# Antibody Fv variants against a bacterial AsnC/Lrp ligand-binding domain protein

The surface covered by the antibody Fv lay on a bacterial transcription regulator, an AsnC/Lrp ligand binding domain-containing protein. It spanned helices, strands and connecting loops, where lysines and acidic residues were interspersed with amide and aliphatic side chains. All structures and binding effects described here were inferred by computation, and none was observed experimentally.

Target sequence: MIGLILLRLEAGKEEAVLAKIKDIKGVNKVQAVFGRWDLVATVEAQDLNALTSLVIKNIRAIDGVSATETLVSTAL

Starting Fv: VH: QVQLVQSGAEVKKPGASVKVSCKASGYTFTNHGIHWVRQAPGQGLEWMGYIDPEKDTTKYNEKFKGKATMTSDTSASTAYMELSSLRSDDTAVYYCARDTVDTFLLDYWGQGTTVTVSS VL: DIVMTQSPSTLSASVGDRVTITCKASQSIGDQLAWYQQKPGKAPKLLISDADKLESGVPSRFSGSGSGTEFTLTISSLQPDDFATYFCQQYLISPLTFGQGTKLEIK

Backbone model:
């Protein structure tokens, strides 16, 4: 299962957070973006429960992450 | 029953290389990463890196880049680690361990392979 | 790298004692902390995952607690089989890192 995790960061912590997020298991790609969000992480997990756990327990544990939003892929 | 069985002890001269094997059974080999951990005599545990057999990708502890090479053979459910340019301070027990599907938790370990490097 | 620091390095205790080993992380690791037991000549054995989750087949006298940067392993009533070396390990961020170990010895 693939999820897109939108991250908002505390000012001045962008580089440090980027370096840590990419080394968490299941994080495939991290991109800086413009707009209301600072980073988008592409995350792979076994199922929705595992994806939710990764966001709450691992991504949000990183110092400098102020907000997240999880988008899951759907078949259209 | 999950099991990791490693190759036997090795005695090598400085400058040689050694290739340690880790054969997995009791689970789907490609679903879990295989990590390598060393323990020098009387010392603690040191993570060396891992291989993801599904993606055939590796990540190394920076300390062991150029020293260790990690590979896998999915048809044999076997991971390998080769150590090059052996020195006496490479004398250690080398463990393989698998992670879980969703985390880097090392839940099952091989029995260890002792590598002794002496003149 | 996340540095994991254990205390004490050596602990002498008697059968029946309650013992506590602590582990500190140099930065927050949430609850992504494991405890291992290692006996001489043997591979490490996983005791506790997620800081406080007892692994299957591990005696209930073992317990773990903590989150963030400070963690504790407790053995409520020490048994002869418990004399070993104990390691904590963070598994949140690679490189994975271990504490230096705590050797639990018979007094």
């Amino acid at each position: 299962m693939i999820g897109l995790i939108l991250l908002r960061l505390e000012a001045g912590k962008e580089e440090a957070v980027l370096a840590k997020i990419k080394d968490i298991k299941g994080v495939n790609k991290v991109q800086a973006v413009f707009g209301r969000w600072d980073l988008v992480a592409t995350v792979e997990a076994q199922d929705l429960n595992a994806l939710t756990s990764l966001v709450i327990k691992n991504i949000r544990a990183i110092d400098g992450v102020s907000a997240t939003e999880t988008l899951v892929s759907t078949a259209l | 029953q999950v099991q990791l069985v490693q190759s036997g002890a090795e005695v090598k001269k400085p400058g040689a290389s050694v290739k340690v094997s880790c054969k997995a059974s009791g689970y789907t080999f490609t679903n879990h990463g295989i990590h390598w951990v060393r323990q020098a005599p009387g010392q603690g545990l040191e993570w060396m890196g891992y291989i993801d057999p599904e993606k055939d990708t590796t990540k190394y502890n920076e300390k062991f880049k150029g020293k260790a090479t990690m590979t896998s053979d999915t048809s044999a459910s076997t991971a390998y680690m080769e150590l090059s340019s052996l020195r006496s301070d490479d004398t250690a027990v080398y463990y393989c361990a698998r992670d879980t599907v969703d985390t880097f938790l090392l839940d099952y370990w091989g029995q260890g392979t002792t590598v002794t490097v002496s003149s | 790298d996340i540095v994991m620091t254990q205390s004490p390095s050596t602990l002498s205790a008697s059968v029946g004692d309650r013992v506590t080993i602590t582990c500190k992380a140099s930065q927050s690791i949430g609850d992504q902390l494991a405890w291992y037991q290692q006996k001489p000549g043997k591979a490490p054995k996983l005791l506790i995952s997620d800081a406080d989750k007892l692994e299957s087949g591990v005696p209930s006298r073992f317990s773990g607690s903590g989150s963030g940067t400070e963690f504790t392993l407790t053995i409520s009533s020490l048994q002869p089989d418990d004399f070993a070396t104990y390691f904590c390990q963070q598994y949140l961020i690679s490189p994975l890192t271990f504490g230096q170990g705590t050797k639990l010895e018979i007094k």

Binder residues carry the prefix VH or VL, and unprefixed residues belong to the target. Numbering is sequential along each chain and follows no antibody scheme. Helices contributed K20, K22, D23, A50, K57, N58 and A61 to the site, strands contributed N28, E44 and A45, and loops supplied I24, K25, Q46 and I62. In the starting design, the first running best, CDR-H3 covered K25, Q46 and A50, CDR-H2 paired with E44 and D23, and the VL loops met K20, D23, K57 and N58.

## 1. VH F104I and VL S28D/D31Q

VH F104I with VL S28D/D31Q scored far below the starting design. VH F104 had rested against K25, VL D31 had formed a salt bridge with K57, and VL S28 had only grazed A61. The variant could not be placed reliably on the target, so its contacts were unknown and no single replacement could be blamed.

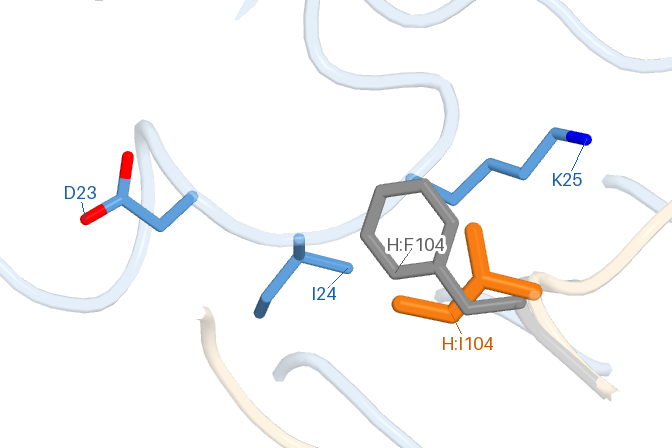
VH F104I overlaid on the earlier pose near D23, I24 and K25, with the old side chain gray, the new one orange and target residues blue. Each close-up shows one of several predicted models, with close polar atoms joined by dashes; the text counts only contacts that most of the models share.

## 2. VH T103W

The single replacement VH T103W was predicted to diminish binding greatly. The threonine had hydrogen-bonded to K25 through its backbone, and no dependable pose emerged with tryptophan. Although tryptophan offers the same backbone groups, its bulk may have prevented CDR-H3 from settling against the target.

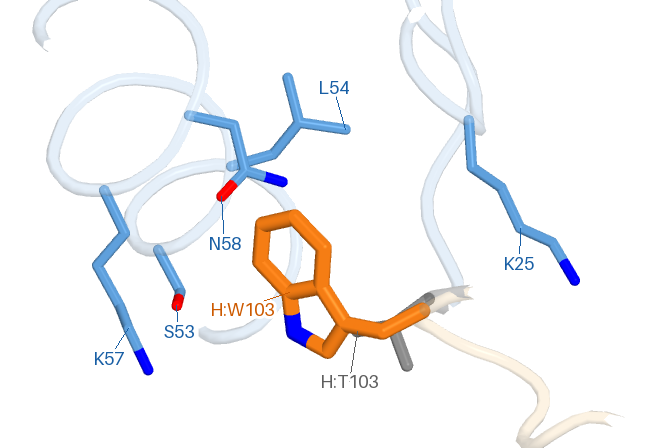
VH T103W overlaid on the earlier pose, with K25, S53, L54, K57 and N58.

## 3. VH D102T and VL Q27W/S94R

VH D102T with VL Q27W/S94R ranked better and became the running best. In CDR-L3, VL R94 kept the serine's backbone-to-backbone hydrogen bond with D23, and added packing and a salt bridge there, plus a hydrogen bond to the K22 backbone. VH K59 lost its own salt bridge to D23.

VH T102 gave up the hydrogen bond to the Q46 backbone, but lay against A50 and S53 and bonded to N58 through its backbone. VL W27 exchanged a hydrogen bond to K20 for packing against A16 and K20. Elsewhere, VL Q32 gained hydrogen bonds to N58 and the K57 backbone, and VL L92 reached A61. The arginine was a plausible source of the gain, although this trial did not isolate it.

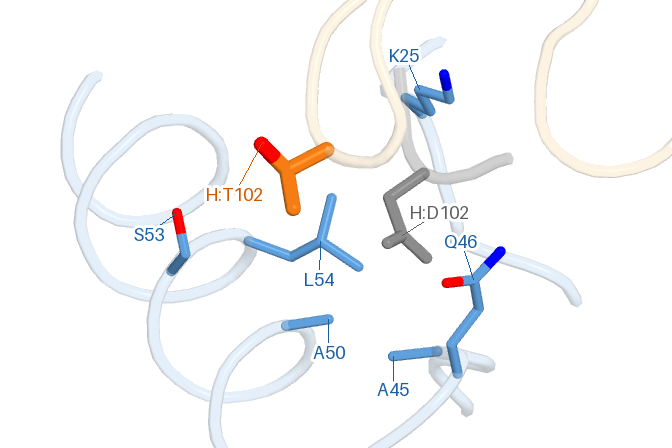
VH D102T among K25, A45, Q46, A50, S53 and L54.

## 4. VH G33D/T102D and VL W27Q/L92F

With VH G33D/T102D and VL W27Q/L92F, the modelled interface improved. Two replacements were reversions, restoring the original contacts of VH D102 and VL Q27. In CDR-H1, where glycine had made no steady contact, VH D33 placed a second carboxylate on K25, joining that of VH D99. VL F92 retained the leucine's packing against N58 and A61 and added a backbone hydrogen bond to N58.

Neighbouring VL I93 gained contact with D23 and I24, while VL Q32 lost its bond to the K57 backbone. Both the extra charge pair and the aromatic ring may have helped. All four replacements were carried forward, together with VL R94.

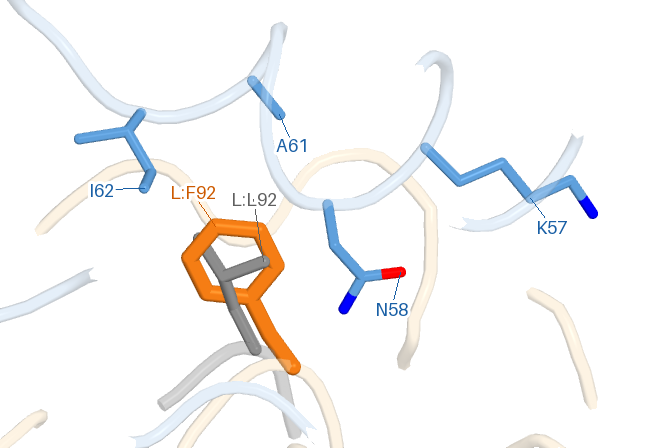
VL L92F beside K57, N58, A61 and I62.

## 5. VH F104I and VL D50L/R94W

Predicted affinity was much lower for VH F104I with VL D50L/R94W. The replacements removed the ring lying against I24 and K25, along with the charges that paired with K57 and D23. No reliable pose was obtained, and the cost could not be divided among these losses.

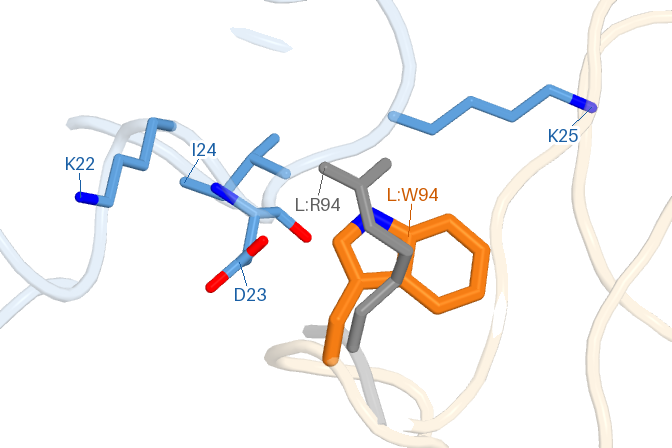
VL R94W overlaid on the earlier pose, with K22, D23, I24 and K25.

## 6. VL R94H

On its own, VL R94H ranked far worse than the running best. Histidine still touched D23 and hydrogen-bonded to it, but lacked both the salt bridge and the bond to the K22 backbone. VH K59 regained its pairing with D23, while the VH V101 backbone bond to K25 and the VL D50 salt bridge to K57 disappeared. The result suggested that a shorter, mostly neutral side chain could not match the reach and charge of arginine.

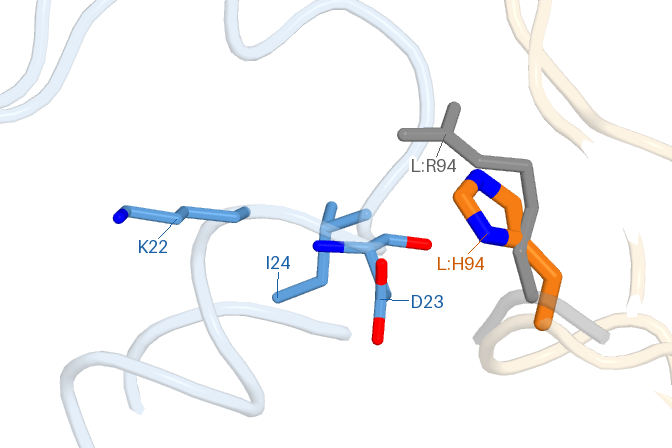
VL R94H beside K22, D23 and I24.

## 7. VH T100E/V101Q and VL F92T/I93K

The combination of VH T100E/V101Q and VL F92T/I93K scored far below the running best. Both VH positions had bonded to K25 through their backbones, and VH V101 had also touched Q46. VL F92 had covered N58 and A61, and VL I93 had lain against K20, D23 and I24. Lost hydrophobic surface and a new positive charge near K20 were possible causes, but the variant's placement was too uncertain to tell.

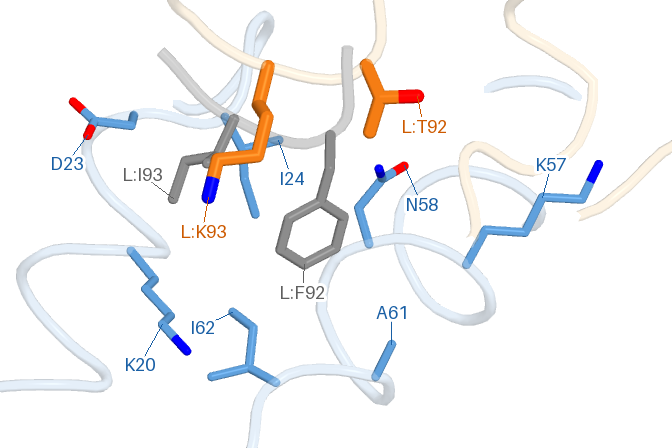
VL F92T/I93K with K20, D23, I24, K57, N58, A61 and I62.

## 8. VH D33I

VH D33I alone was predicted to diminish binding sharply. It removed a salt bridge to K25 and left the complex without a well-defined pose. Because glycine had supported a pose in earlier designs, the branched, nonpolar side chain probably imposed a penalty beyond the missing charge.

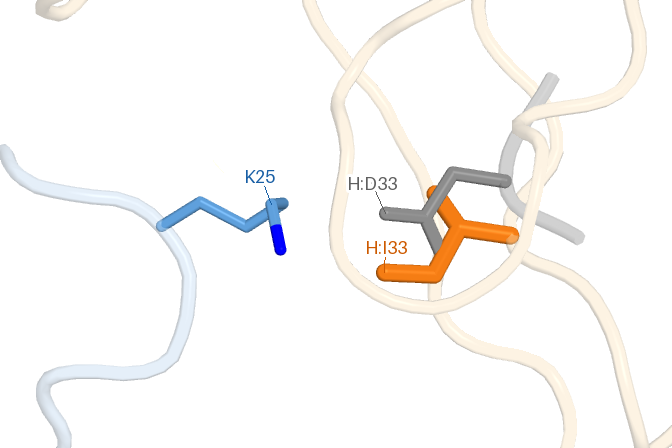
VH D33I next to K25.

## 9. VH T100E/T103E and VL I93E

Under VH T100E/T103E and VL I93E, the modelled interface deteriorated markedly. Both VH glutamates kept the backbone bonds to K25, while VL E93 formed a salt bridge with K20 and still touched D23, though no longer I24. These contacts did not explain so large a decline. Crowding more carboxylates into an already acidic CDR-H3 may have carried a cost in repulsion or desolvation.

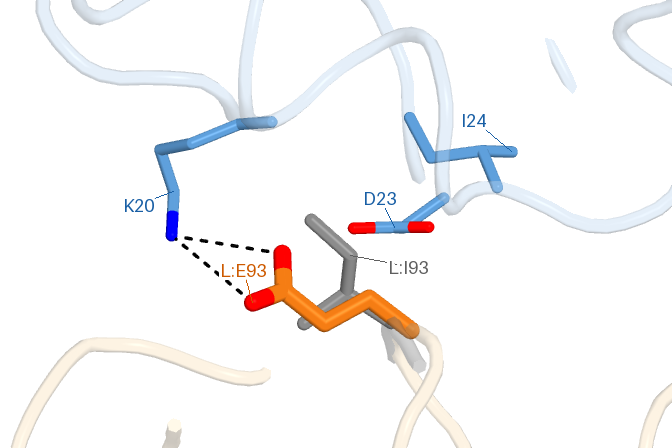
VL I93E beside K20, D23 and I24.

## 10. VH D33G and VL F92L/I93F/R94L

VH D33G with VL F92L/I93F/R94L ranked far worse. Glycine abolished one salt bridge to K25, and the VH V101 backbone bond to that lysine was also lost. VL L94 kept its backbone bond and packing with D23, but neither the salt bridge, which passed to VH K59, nor the bond to K22. VL L92 touched I24 and N58 without a hydrogen bond, and VL F93 lay against K20, I24 and I62. The new hydrophobic contacts apparently did not compensate for the polar ones removed.

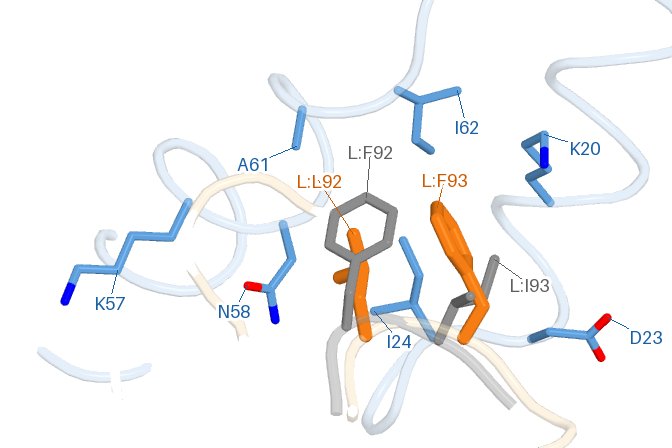
VL F92L/I93F with K20, D23, I24, K57, N58, A61 and I62.

## 11. VH D99T and VL D31F/F92W

For VH D99T with VL D31F/F92W, predicted affinity was lower. The VH D99 salt bridge to K25 vanished, as did the backbone bonds from VH T100, VH V101 and VH T103, suggesting that the aspartate helped hold the lysine within the loop. VL F31 made no steady contact where aspartate had brushed K57. VL W92 bonded to the N58 backbone and covered N58, A61 and I62, so the larger ring appeared to fit, although its own effect remained unknown.

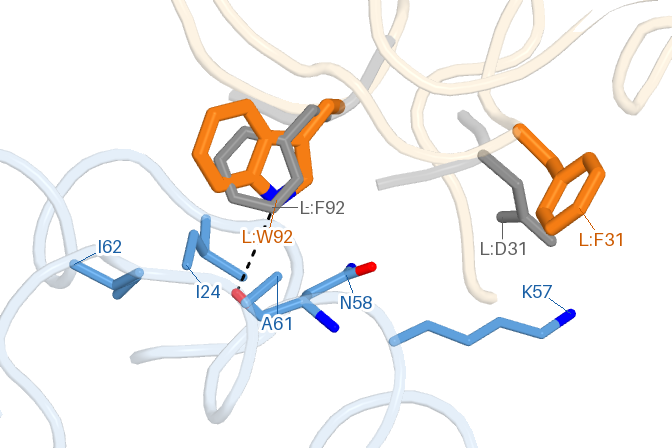
VL D31F/F92W with I24, K57, N58, A61 and I62.

## 12. VH F104E and VL I93K/R94K

The variant carrying VH F104E and VL I93K/R94K scored far below the running best. Charged groups replaced two hydrophobic side chains that had both touched I24, while lysine preserved the charge of VL R94 without its guanidinium group. Burying the new charges may have been costly, but there was no trustworthy pose in which to check this.

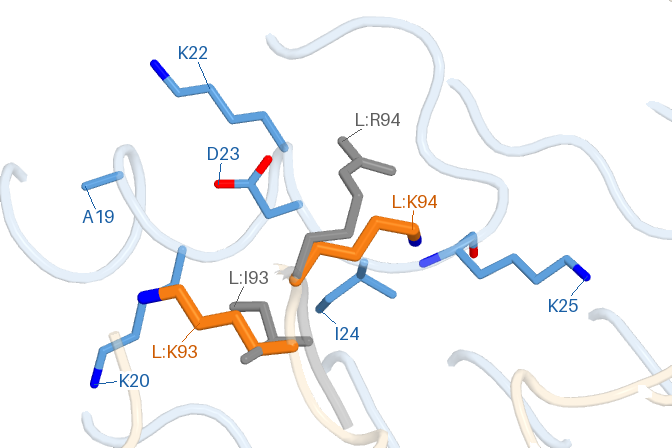
VL I93K/R94K overlaid on the earlier pose, with A19, K20, K22, D23, I24 and K25.

## 13. VL D31R/D50F/I93V/R94K

The modelled interface deteriorated severely with VL D31R/D50F/I93V/R94K. VL K94 kept the backbone bond and packing with D23, yet made neither the salt bridge nor the bond to K22, hinting that positive charge alone was insufficient. VL F50 merely lay against K57 where aspartate had paired with it, VL R31 made no steady contact, and the smaller VL V93 reached only D23. VL F92 gained contact with I62 but lost its bond to N58, and VH V101 lost its bond to K25.

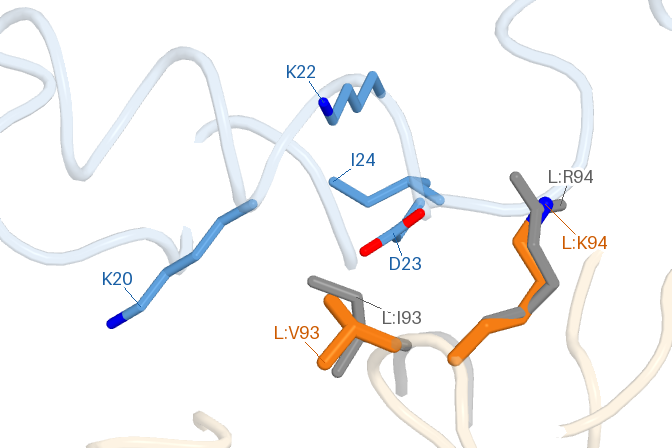
VL I93V/R94K beside K20, K22, D23 and I24.

## 14. VH D99F/V101A and VL D50R/R94S

Together, VH D99F/V101A and VL D50R/R94S were predicted to diminish binding greatly. They removed side chains that had formed salt bridges with K25, K57 and D23, and shortened the one touching Q46. VL R50 might also have repelled K57, although the binding geometry was unresolved.

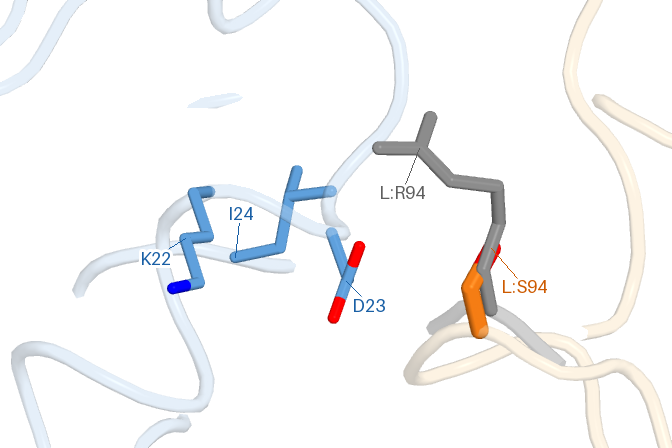
VL R94S overlaid on the earlier pose, with K22, D23 and I24.

## 15. VH D99Q/T100Y and VL I93W

VH D99Q/T100Y with VL I93W ranked much worse. Neutral VH Q99 touched K25 without a salt bridge, VH Y100 had no steady contact, and VH V101 and VH T103 lost their backbone bonds to the lysine. As in trial 11, removal of the aspartate coincided with the loss of this network. VL W93 added I62 to the isoleucine's contacts, while VL Q27 lost its hydrogen bond to K20.

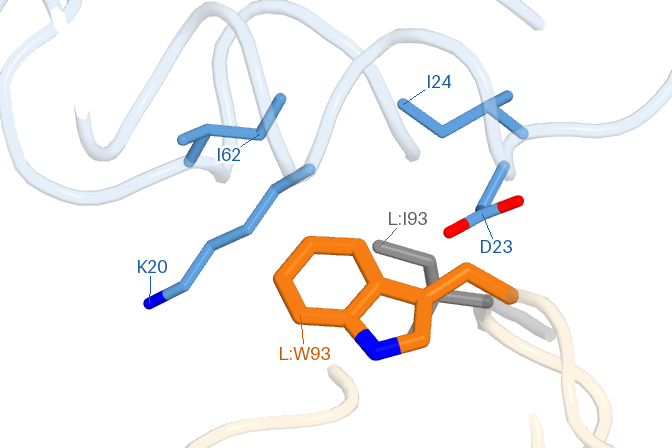
VL I93W among K20, D23, I24 and I62.

## 16. VH D33W/D102V and VL Q32Y

Predicted affinity was far lower after VH D33W/D102V and VL Q32Y. The former residues had supplied, respectively, a salt bridge to K25, a hydrogen bond to the Q46 backbone and a hydrogen bond to N58. The new contacts could not be modelled with confidence. Trial 8 made the loss of VH D33 a likely contributor, without excluding the other replacements.

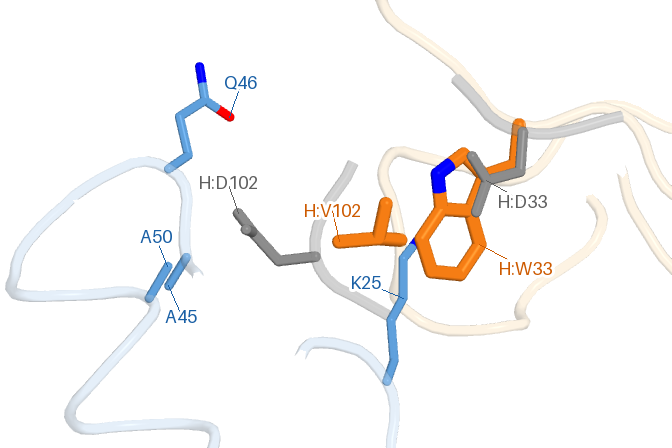
VH D33W/D102V overlaid on the earlier pose, with K25, A45, Q46 and A50.

## 17. VL Q32L

The single replacement VL Q32L was predicted to boost binding and became the running best. This CDR-L1 position traded a hydrogen bond to N58 for packing against K57 and N58. VL F92 extended its contact to I62 and VH D102 settled against Q46, while VL I93 lost contact with I24. Leucine probably suited the aliphatic stem of K57 and was less costly to bury than an amide.

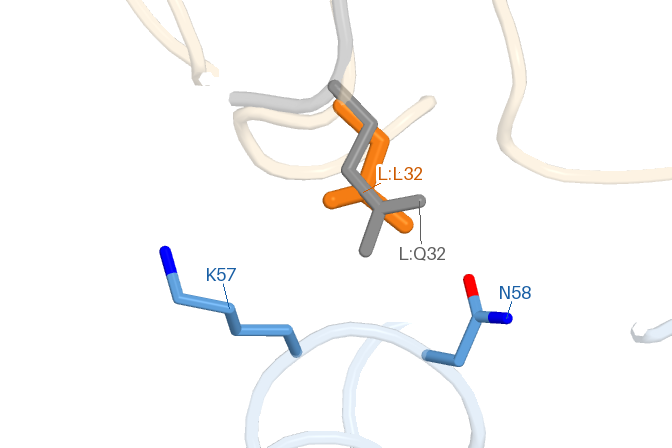
VL Q32L beside K57 and N58.

## 18. VH T103A/F104L and VL G30L/I93Q

VH T103A/F104L with VL G30L/I93Q scored far below the new running best. VH T103 had bonded to K25 through its backbone, VH F104 had covered I24 and K25, VL I93 had touched K20 and D23, and VL G30 had only skimmed A61. No credible pose remained. Smaller CDR-H3 side chains may have loosened the fit around K25, but their effect could not be separated from that of the VL replacements.

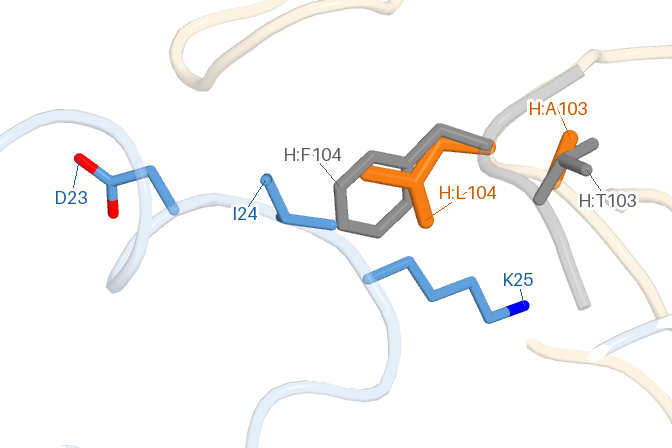
VH T103A/F104L overlaid on the earlier pose, with D23, I24 and K25.

## The resulting design and the target's preferences

The overall best was the design from trial 17, which ranked far better than the start and had a confidently predicted interface. It differed from the start by VH G33D and VL Q32L/L92F/S94R.

Final Fv: VH: QVQLVQSGAEVKKPGASVKVSCKASGYTFTNHDIHWVRQAPGQGLEWMGYIDPEKDTTKYNEKFKGKATMTSDTSASTAYMELSSLRSDDTAVYYCARDTVDTFLLDYWGQGTTVTVSS VL: DIVMTQSPSTLSASVGDRVTITCKASQSIGDLLAWYQQKPGKAPKLLISDADKLESGVPSRFSGSGSGTEFTLTISSLQPDDFATYFCQQYFIRPLTFGQGTKLEIK

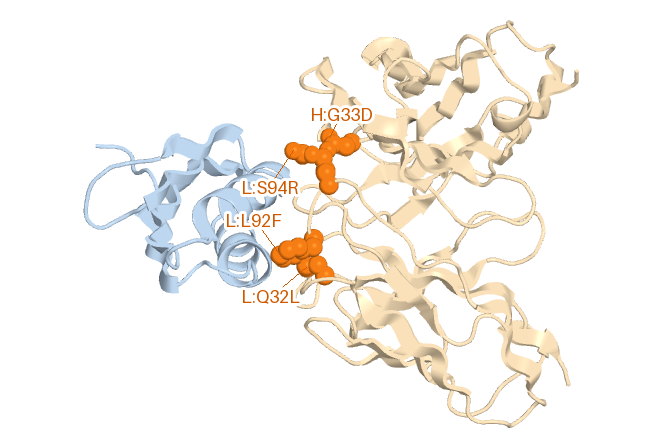
The final complex, with the target pale blue, the binder pale orange and side chains that differ from the start as orange spheres.

The predictions favored a binder that surrounded K25 with aspartates at VH 33 and VH 99, backbone hydrogen bonds from VH T100, VH V101 and VH T103, and the ring of VH F104. At D23 and the K22 backbone they favored arginine at VL 94, with VL I93 packed alongside. Across K57, N58, A61 and I62 they favored leucine at VL 32 and, less certainly, an aromatic residue at VL 92. VL D31 and VL D50 paired with K57 in the final model, although the like charge of VL K53 remained nearby. Further contacts joined VH K55 to E44, VH D102 to Q46 and VL Q27 to K20.

Single replacements argued most directly against isoleucine at VH 33, tryptophan at VH 103 and histidine at VL 94. Combined replacements argued more tentatively against removing VH D99, VH F104 or VL D50, placing a charge at VL 93, or adding glutamates to CDR-H3. Overall, the predictions favored added hydrophobic packing near K57 and N58, provided that the charge pairs with K25 and D23 stayed intact.